The target is the Mor transcription activator domain-containing protein.

Target sequence: MSYKKATHVLPHDLLLKVQEYIDGEFLYIPRISDNKKSWGETTSTRQELQDRNHRIYNDYLAGKGMDSLAEKYFLSLKSIQRIIRQLKKEYN

Starting binder sequence: SLMMRLRRAFVKVAKKVFEDAGLEYDDSENPDVSLASMHKVLSKYRDKNLIEMKSLVLSAIFTDPLDEMREIIDEYKDLVAFIRKARQ

Co-folded model of the target and the binder:
Amino acid sequence: MSYKKATHVLPHDLLLKVQEYIDGEFLYIPRISDNKKSWGETTSTRQELQDRNHRIYNDYLAGKGMDSLAEKYFLSLKSIQRIIRQLKKEYN
Amino acid sequence: SLMMRLRRAFVKVAKKVFEDAGLEYDDSENPDVSLASMHKVLSKYRDKNLIEMKSLVLSAIFTDPLDEMREIIDEYKDLVAFIRKARQ
């Protein structure tokens, strides 16, 4: 980790405005590309949802009952049935 | 579009649970913004009922087929009714 002195980076009037919120403390300012990661977090969240749903479907193919899946994943029976139905369409 | 209207309908239903639970989120005319805020708020909790609520919010965010979106809305309505009866 590296840091830079705010007096060497920011115009004085901007520094004074920053000091209204934080003064005499370490402040991490993320890179512009890291601001784009909040956008990419939505993509990662989509992948996490899809991964969970594939796990549910794989458990179903392994012979686990839908009531057991609802209990394991803390989802309603209707949600389990919908997820299985959706994935059956994708593989067929 | 029809999908945007369905996402707004989902948000309207989901709002009832947030009100009942005293949970606040950043409401917006763009339902995708409201849904993202709802997901963020629900991610702070581990209650079994909130797991289903969070799952349905995420499904509403990422579902494209209209018939599936209608199913998600109906599932959320059932969950709302269940939670309200359990709290009486």
């Amino acid at each position: 980790m590296s840091y830079k002195k705010a007096t060497h980076v920011l115009p004085h009037d901007l520094l004074l405005k920053v000091q209204e919120y934080i003064d005499g403390e370490f402040l991490y300012i993320p890179r512009i590309s890291d601001n784009k990661k909040s956008w990419g977090e939505t993509t990662s969240t989509r992948q996490e949802l899809q991964d969970r749903n594939h796990r549910i479907y794989n458990d179903y193919l392994a012979g686990k009952g839908m009531d057991s899946l609802a209990e394991k994943y803390f989802l309603s029976l209707k949600s389990i049935q919908r997820i299985i139905r959706q994935l059956k369409k994708e593989y067929n | 579009s029809l999908m945007m209207r369905l996402r707004r309908a989902f948000v309207k239903v989901a709002k009832k649970v947030f009100e009942d639970a005293g949970l606040e989120y950043d409401d917006s005319e763009n339902p995708d913004v409201s849904l993202a805020s709802m997901h963020k708020v629900l991610s702070k909790y581990r209650d079994k009922n909130l797991i289903e609520m969070k799952s349905l919010v995420l499904s509403a965010i990422f579902t494209d087929p209209l018939d599936e979106m209608r199913e998600i809305i109906d599932e959320y309505k059932d969950l709302v009714a269940f939670i309200r009866k359990a709290r009486q």

All structures and effects described here are computed predictions, and real binding may differ.

The first mutant carries F62D in helix 3 of the binder, where the phenylalanine rests against the target's T42, T45 and R46. Compared with the starting design, which serves as the reference, the change is predicted to be deleterious. The mutant cannot be placed on the target with confidence, perhaps because a short, charged side chain cannot cover the surface that the ring does.

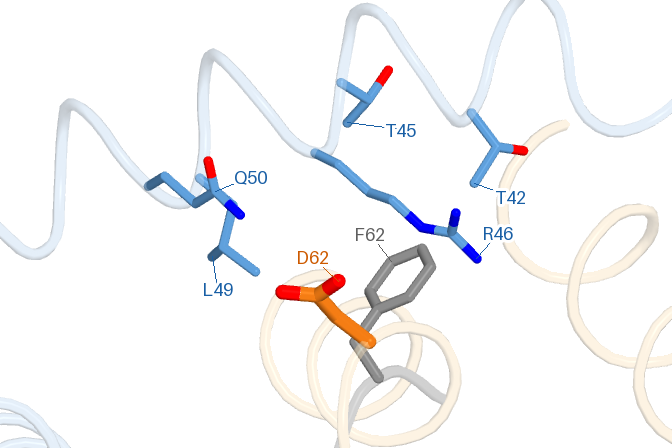
F62D, with the old side chain in gray, the new one in orange and target residues T42, T45, R46, L49 and Q50 in blue. In every panel, a dashed line is a polar contact in that particular model; the text goes by what most predictions agree on, which may be fewer bonds.

The next mutant combines I51L in helix 3 with E71R in helix 4. In the reference, I51 lies against target F74, and E71 forms a salt bridge with target R85. The pair is predicted to be strongly deleterious, and no reliable pose emerges. Repulsion between the new arginine and R85 is plausible, though the altered branching at position 51 may also matter.

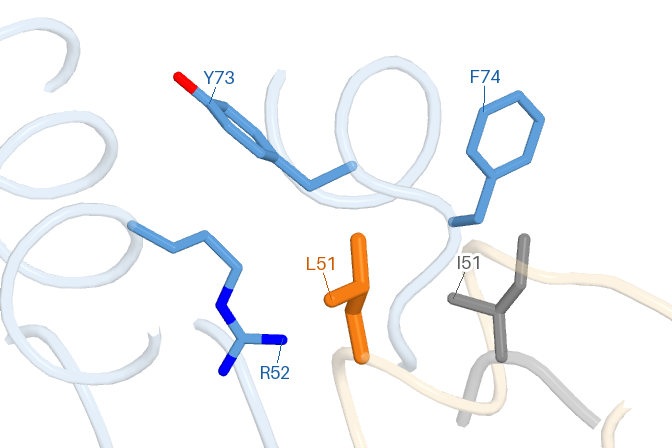
I51L near target R52, Y73 and F74, with the mutant laid onto the reference pose.

E71R is also paired with D67N, which replaces a helix 4 aspartate that only grazes target K89. A strongly deleterious effect is predicted, again without a trustworthy pose. Suspicion falls on the shared E71R, although it is never tested alone. Both changes here remove negative charge opposite a basic stretch of the target.

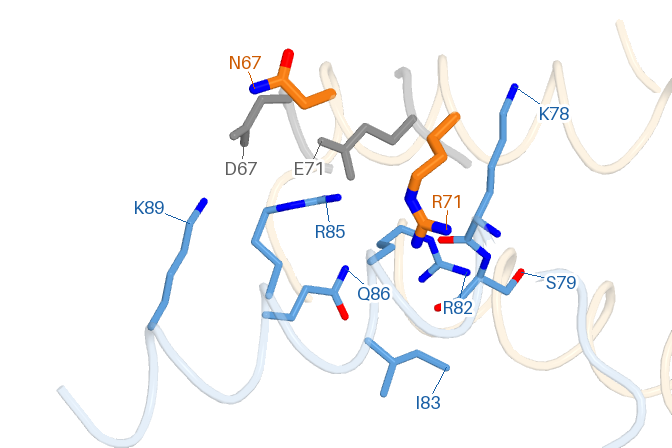
E71R and D67N, overlaid on the reference pose, near target R82, R85, Q86 and K89.

E52H replaces a helix 3 glutamate that contacts target L75 and hydrogen-bonds to target S79 and to both the side chain and backbone of S76. This mutant is predicted to be deleterious. Its placement is uncertain, but the loss of the negatively charged carboxylate is a possible cause.

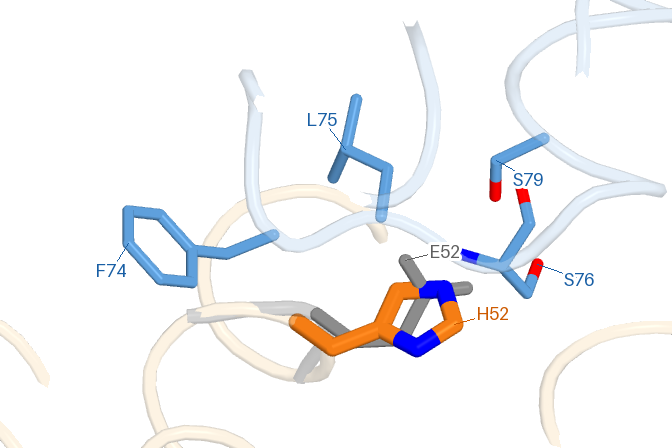
E52H, overlaid on the reference pose, beside target F74, L75, S76 and S79.

In the loop between binder helices 3 and 4, P65D replaces a proline that has no consistent contact with the target. The change is predicted to be strongly beneficial, and this mutant becomes the reference. D65 forms a salt bridge with target K89 and a hydrogen bond with Q86. Nearby, binder E68 trades its own hydrogen bond to Q86 for packing and a salt bridge with target R82. The added acid probably anchors the loop to the basic target helix, and removing proline may also let the backbone adjust.

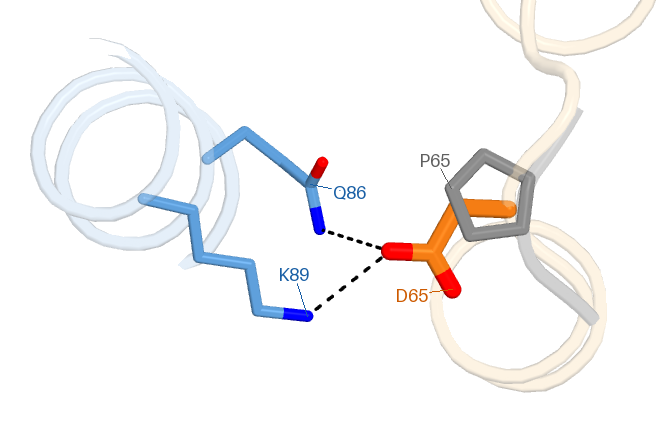
P65D with target Q86 and K89, the old binder laid onto the new pose.

K48L and E71H come together in the next mutant. K48, in helix 3, leans on target F74, while E71 lies against target R82 and pairs with R85. The combination is predicted to be deleterious. L48 keeps the F74 contact, but H71 hardly reaches either arginine, and binder D65 loses its hydrogen bond to target Q86. The missing salt bridge is the likelier cause, though the two changes are not separated.

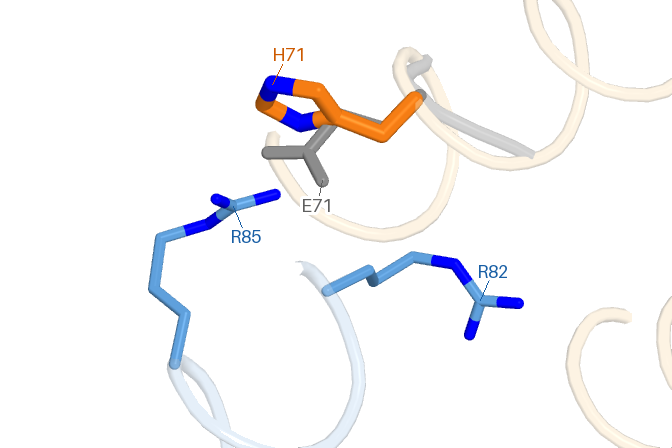
E71H with target R82 and R85, the old binder laid onto the new pose.

I61F puts an aromatic ring at a helix 3 position where isoleucine makes no lasting target contact. The predicted effect is neutral, so the reference stands. F61 reaches target W39 and T42, but this added contact apparently contributes little on its own.

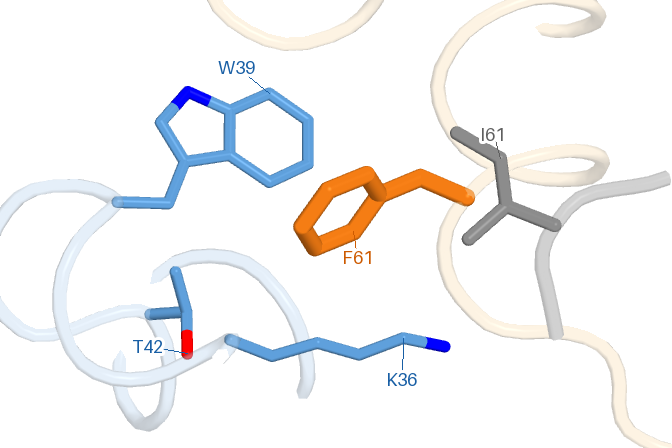
I61F near target K36, W39 and T42.

I61Y replaces the same unengaged isoleucine with tyrosine. It too is predicted to be neutral. Y61 lies against target K36 and W39 and makes backbone-mediated hydrogen bonds with K36, while A36 and H39 in binder helix 2 also meet target W39. The contacts do not explain why this broader interface brings no gain.

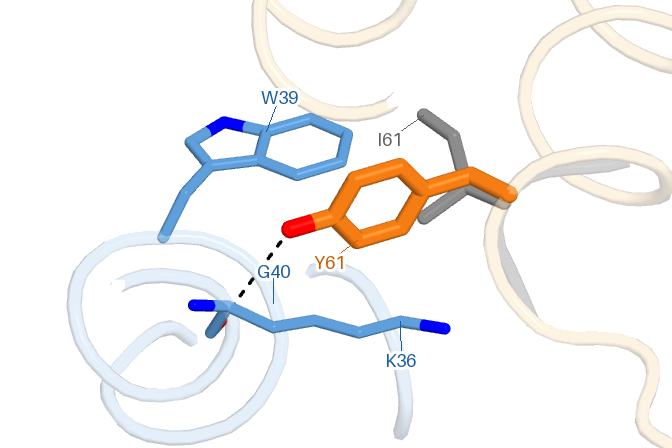
I61Y with target K36, W39 and G40, the old binder laid onto the new pose.

In binder helix 4, F82R replaces a phenylalanine with no stable partner on the target. The mutant is predicted to be beneficial and becomes the reference, now holding P65D and F82R. The new arginine only brushes target S76. Binder E75 gains packing against target S79, while binder E52 loses its hydrogen bonds to S76 and S79. These shifts offer no clear explanation, though a polar side chain may suit the rim of the interface better than a hydrophobic ring.

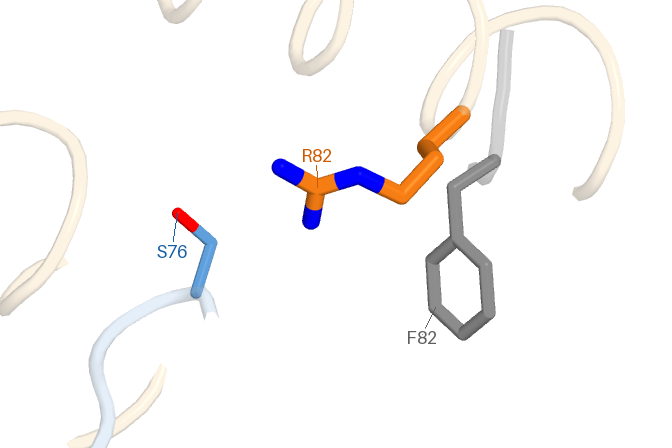
The binder's F82R beside target S76.

On this reference, where I61 still makes no regular target contact, I61F is tried again. Once more the prediction is neutral, and the change is not kept. The ring settles against target W39, seemingly with too little effect to matter alone.

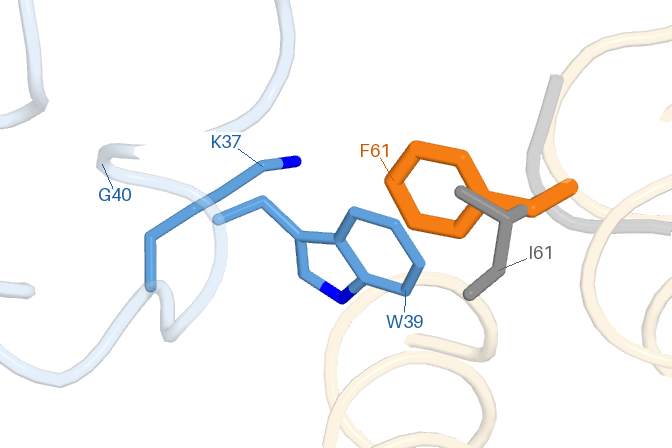
I61F near target K37, W39 and G40.

F62M exchanges the ring that now covers target T45 and R46 for a flexible hydrophobic chain. A deleterious effect is predicted. M62 touches target R46 and L49 but gives up T45, which suggests that hydrophobicity alone does not replace the ring's broad, flat face.

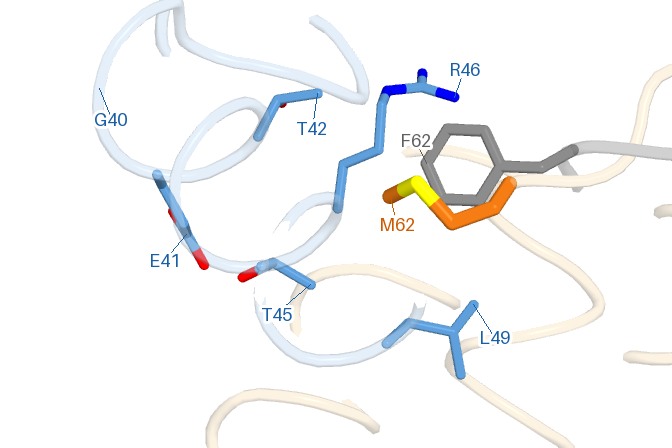
F62M among target T42, T45, R46 and L49.

F62D returns on the current reference, removing the same ring from target T45 and R46. As in the starting design, it is predicted to be deleterious. This time a pose can be read: D62 forms a salt bridge with target R46, touches L49 and hydrogen-bonds to Q50, while binder D65 loses its hydrogen bond to target Q86. The new polar contacts probably fail to repay the lost aromatic packing and the cost of stripping water from a carboxylate.

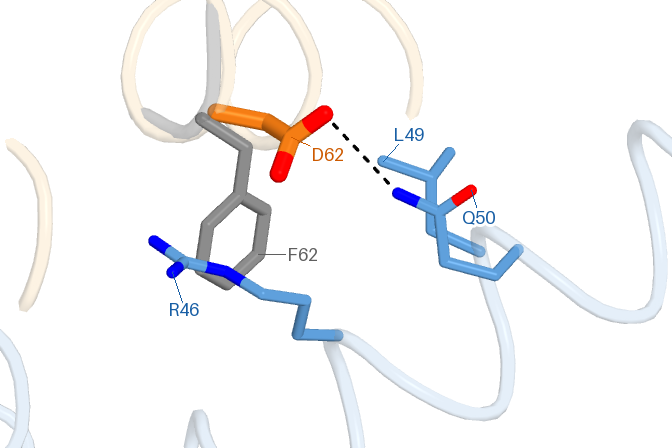
F62D with target R46, L49 and Q50, the old binder laid onto the new pose.

With F62L, a branched aliphatic side chain takes the place of the ring over target T45 and R46. This change is also predicted to be deleterious. Like methionine, leucine contacts target R46 and L49 and misses T45. All three replacements thus point to a need for phenylalanine's size and shape.

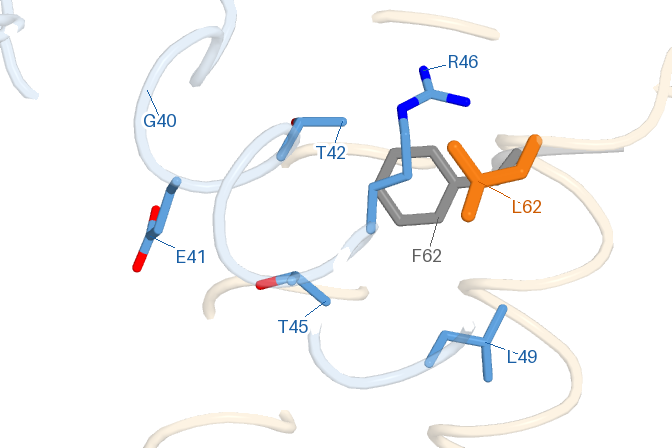
F62L among target T42, T45, R46 and L49.

Another mutant joins I61F in helix 3 with Y76A in helix 4, two binder positions whose old residues have no persistent target contact. Together they are predicted to be beneficial, and both enter the reference. F61 rests on target W39, and binder L58 now does so as well, while A76 stays out of the interface. Since I61F alone is neutral on the same background, the gain appears to need Y76A, either by itself or in concert with F61. Removing the bulky tyrosine may let the binder's helices settle differently against the target.

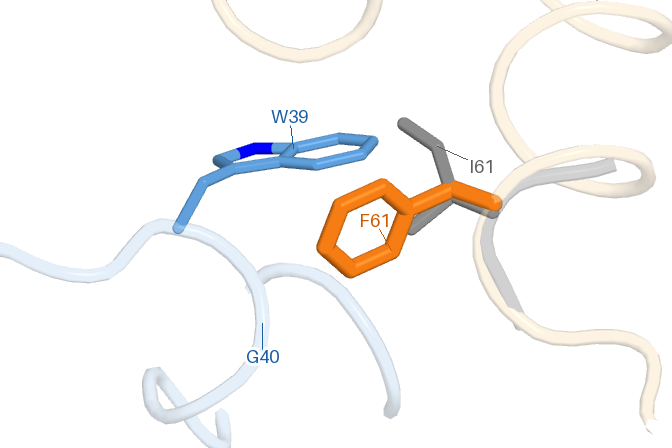
I61F beside target W39 and G40.

L58Y enlarges a helix 3 leucine that sits against target W39 and L49. The prediction is strongly deleterious, and the mutant has no dependable pose. The space probably fits a compact hydrophobic side chain and cannot accept a longer, rigid ring with a polar tip.

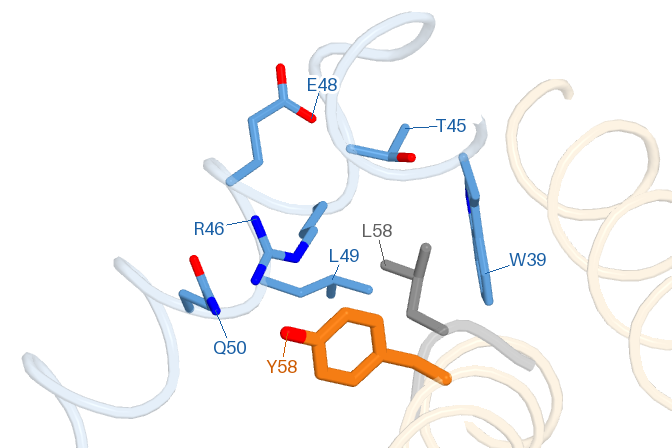
L58Y among target W39, T45, R46 and L49.

E52Q converts the glutamate, which in this reference only skims target F74, L75 and S76, into its amide. The change is predicted to be deleterious, even though Q52 makes closer contact with L75. Both glutamine and histidine remove the negative charge here, so longer-range attraction to the basic target surface may matter more than direct contact.

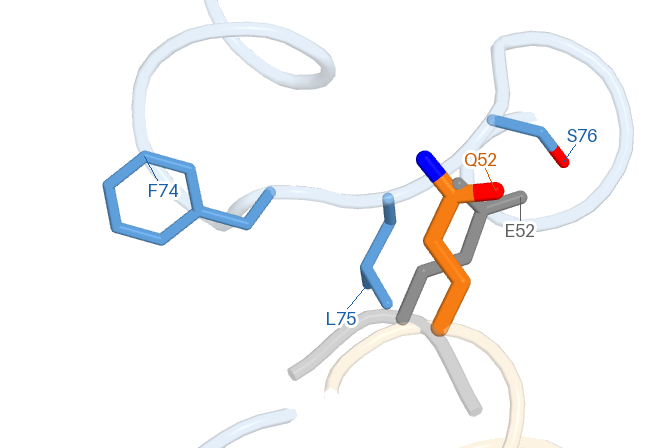
E52Q beside target F74, L75 and S76.

The best design overall carries I61F, P65D, Y76A and F82R. Relative to the start, this set is predicted to be strongly beneficial, and its interface is modelled with confidence.

Final binder sequence: SLMMRLRRAFVKVAKKVFEDAGLEYDDSENPDVSLASMHKVLSKYRDKNLIEMKSLVLSAFFTDDLDEMREIIDEAKDLVARIRKARQ

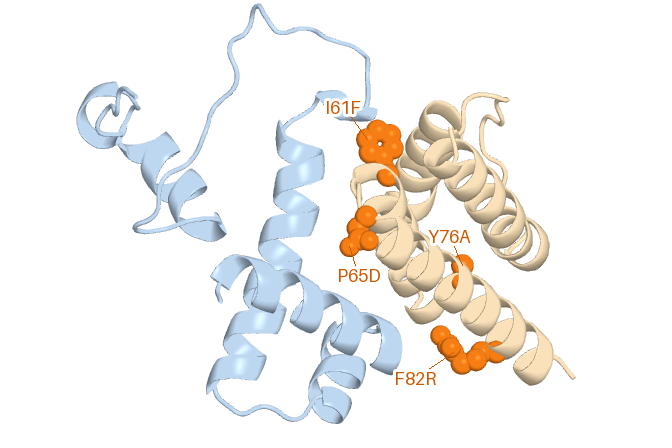
The final complex, with the target in pale blue, the binder in pale orange and the side chains that differ from the start as orange spheres.

The predictions favor a binder that offers this target one hydrophobic surface and one acidic surface. On the first, helix 3 places a compact leucine at 58 against target W39 and L49, and a phenylalanine at 62 across target W39, T45 and R46. Binder F61, favored in company with a small residue at 76, joins A36 and H39 of helix 2 around the same tryptophan. Toward the other end of helix 3, S55 hydrogen-bonds to target R52, and K48 and I51 lie against target F74.

The acidic surface runs from the loop along helix 4. Binder D65 pairs with target K89, E68 and E75 with target R82, E71 with target R85, and D78 with target K78, while binder I72 adds packing against target R82. Of these, the aspartate at 65 has the clearest support, and the roles of 68, 72, 75 and 78 rest on modelled contacts alone. At the rim, the predictions prefer glutamate at binder position 52 and arginine at 82, despite little direct contact. They disfavor tyrosine at 58, aliphatic or acidic replacements at 62 and, on the evidence of paired changes, giving up the acid at 71, especially for arginine.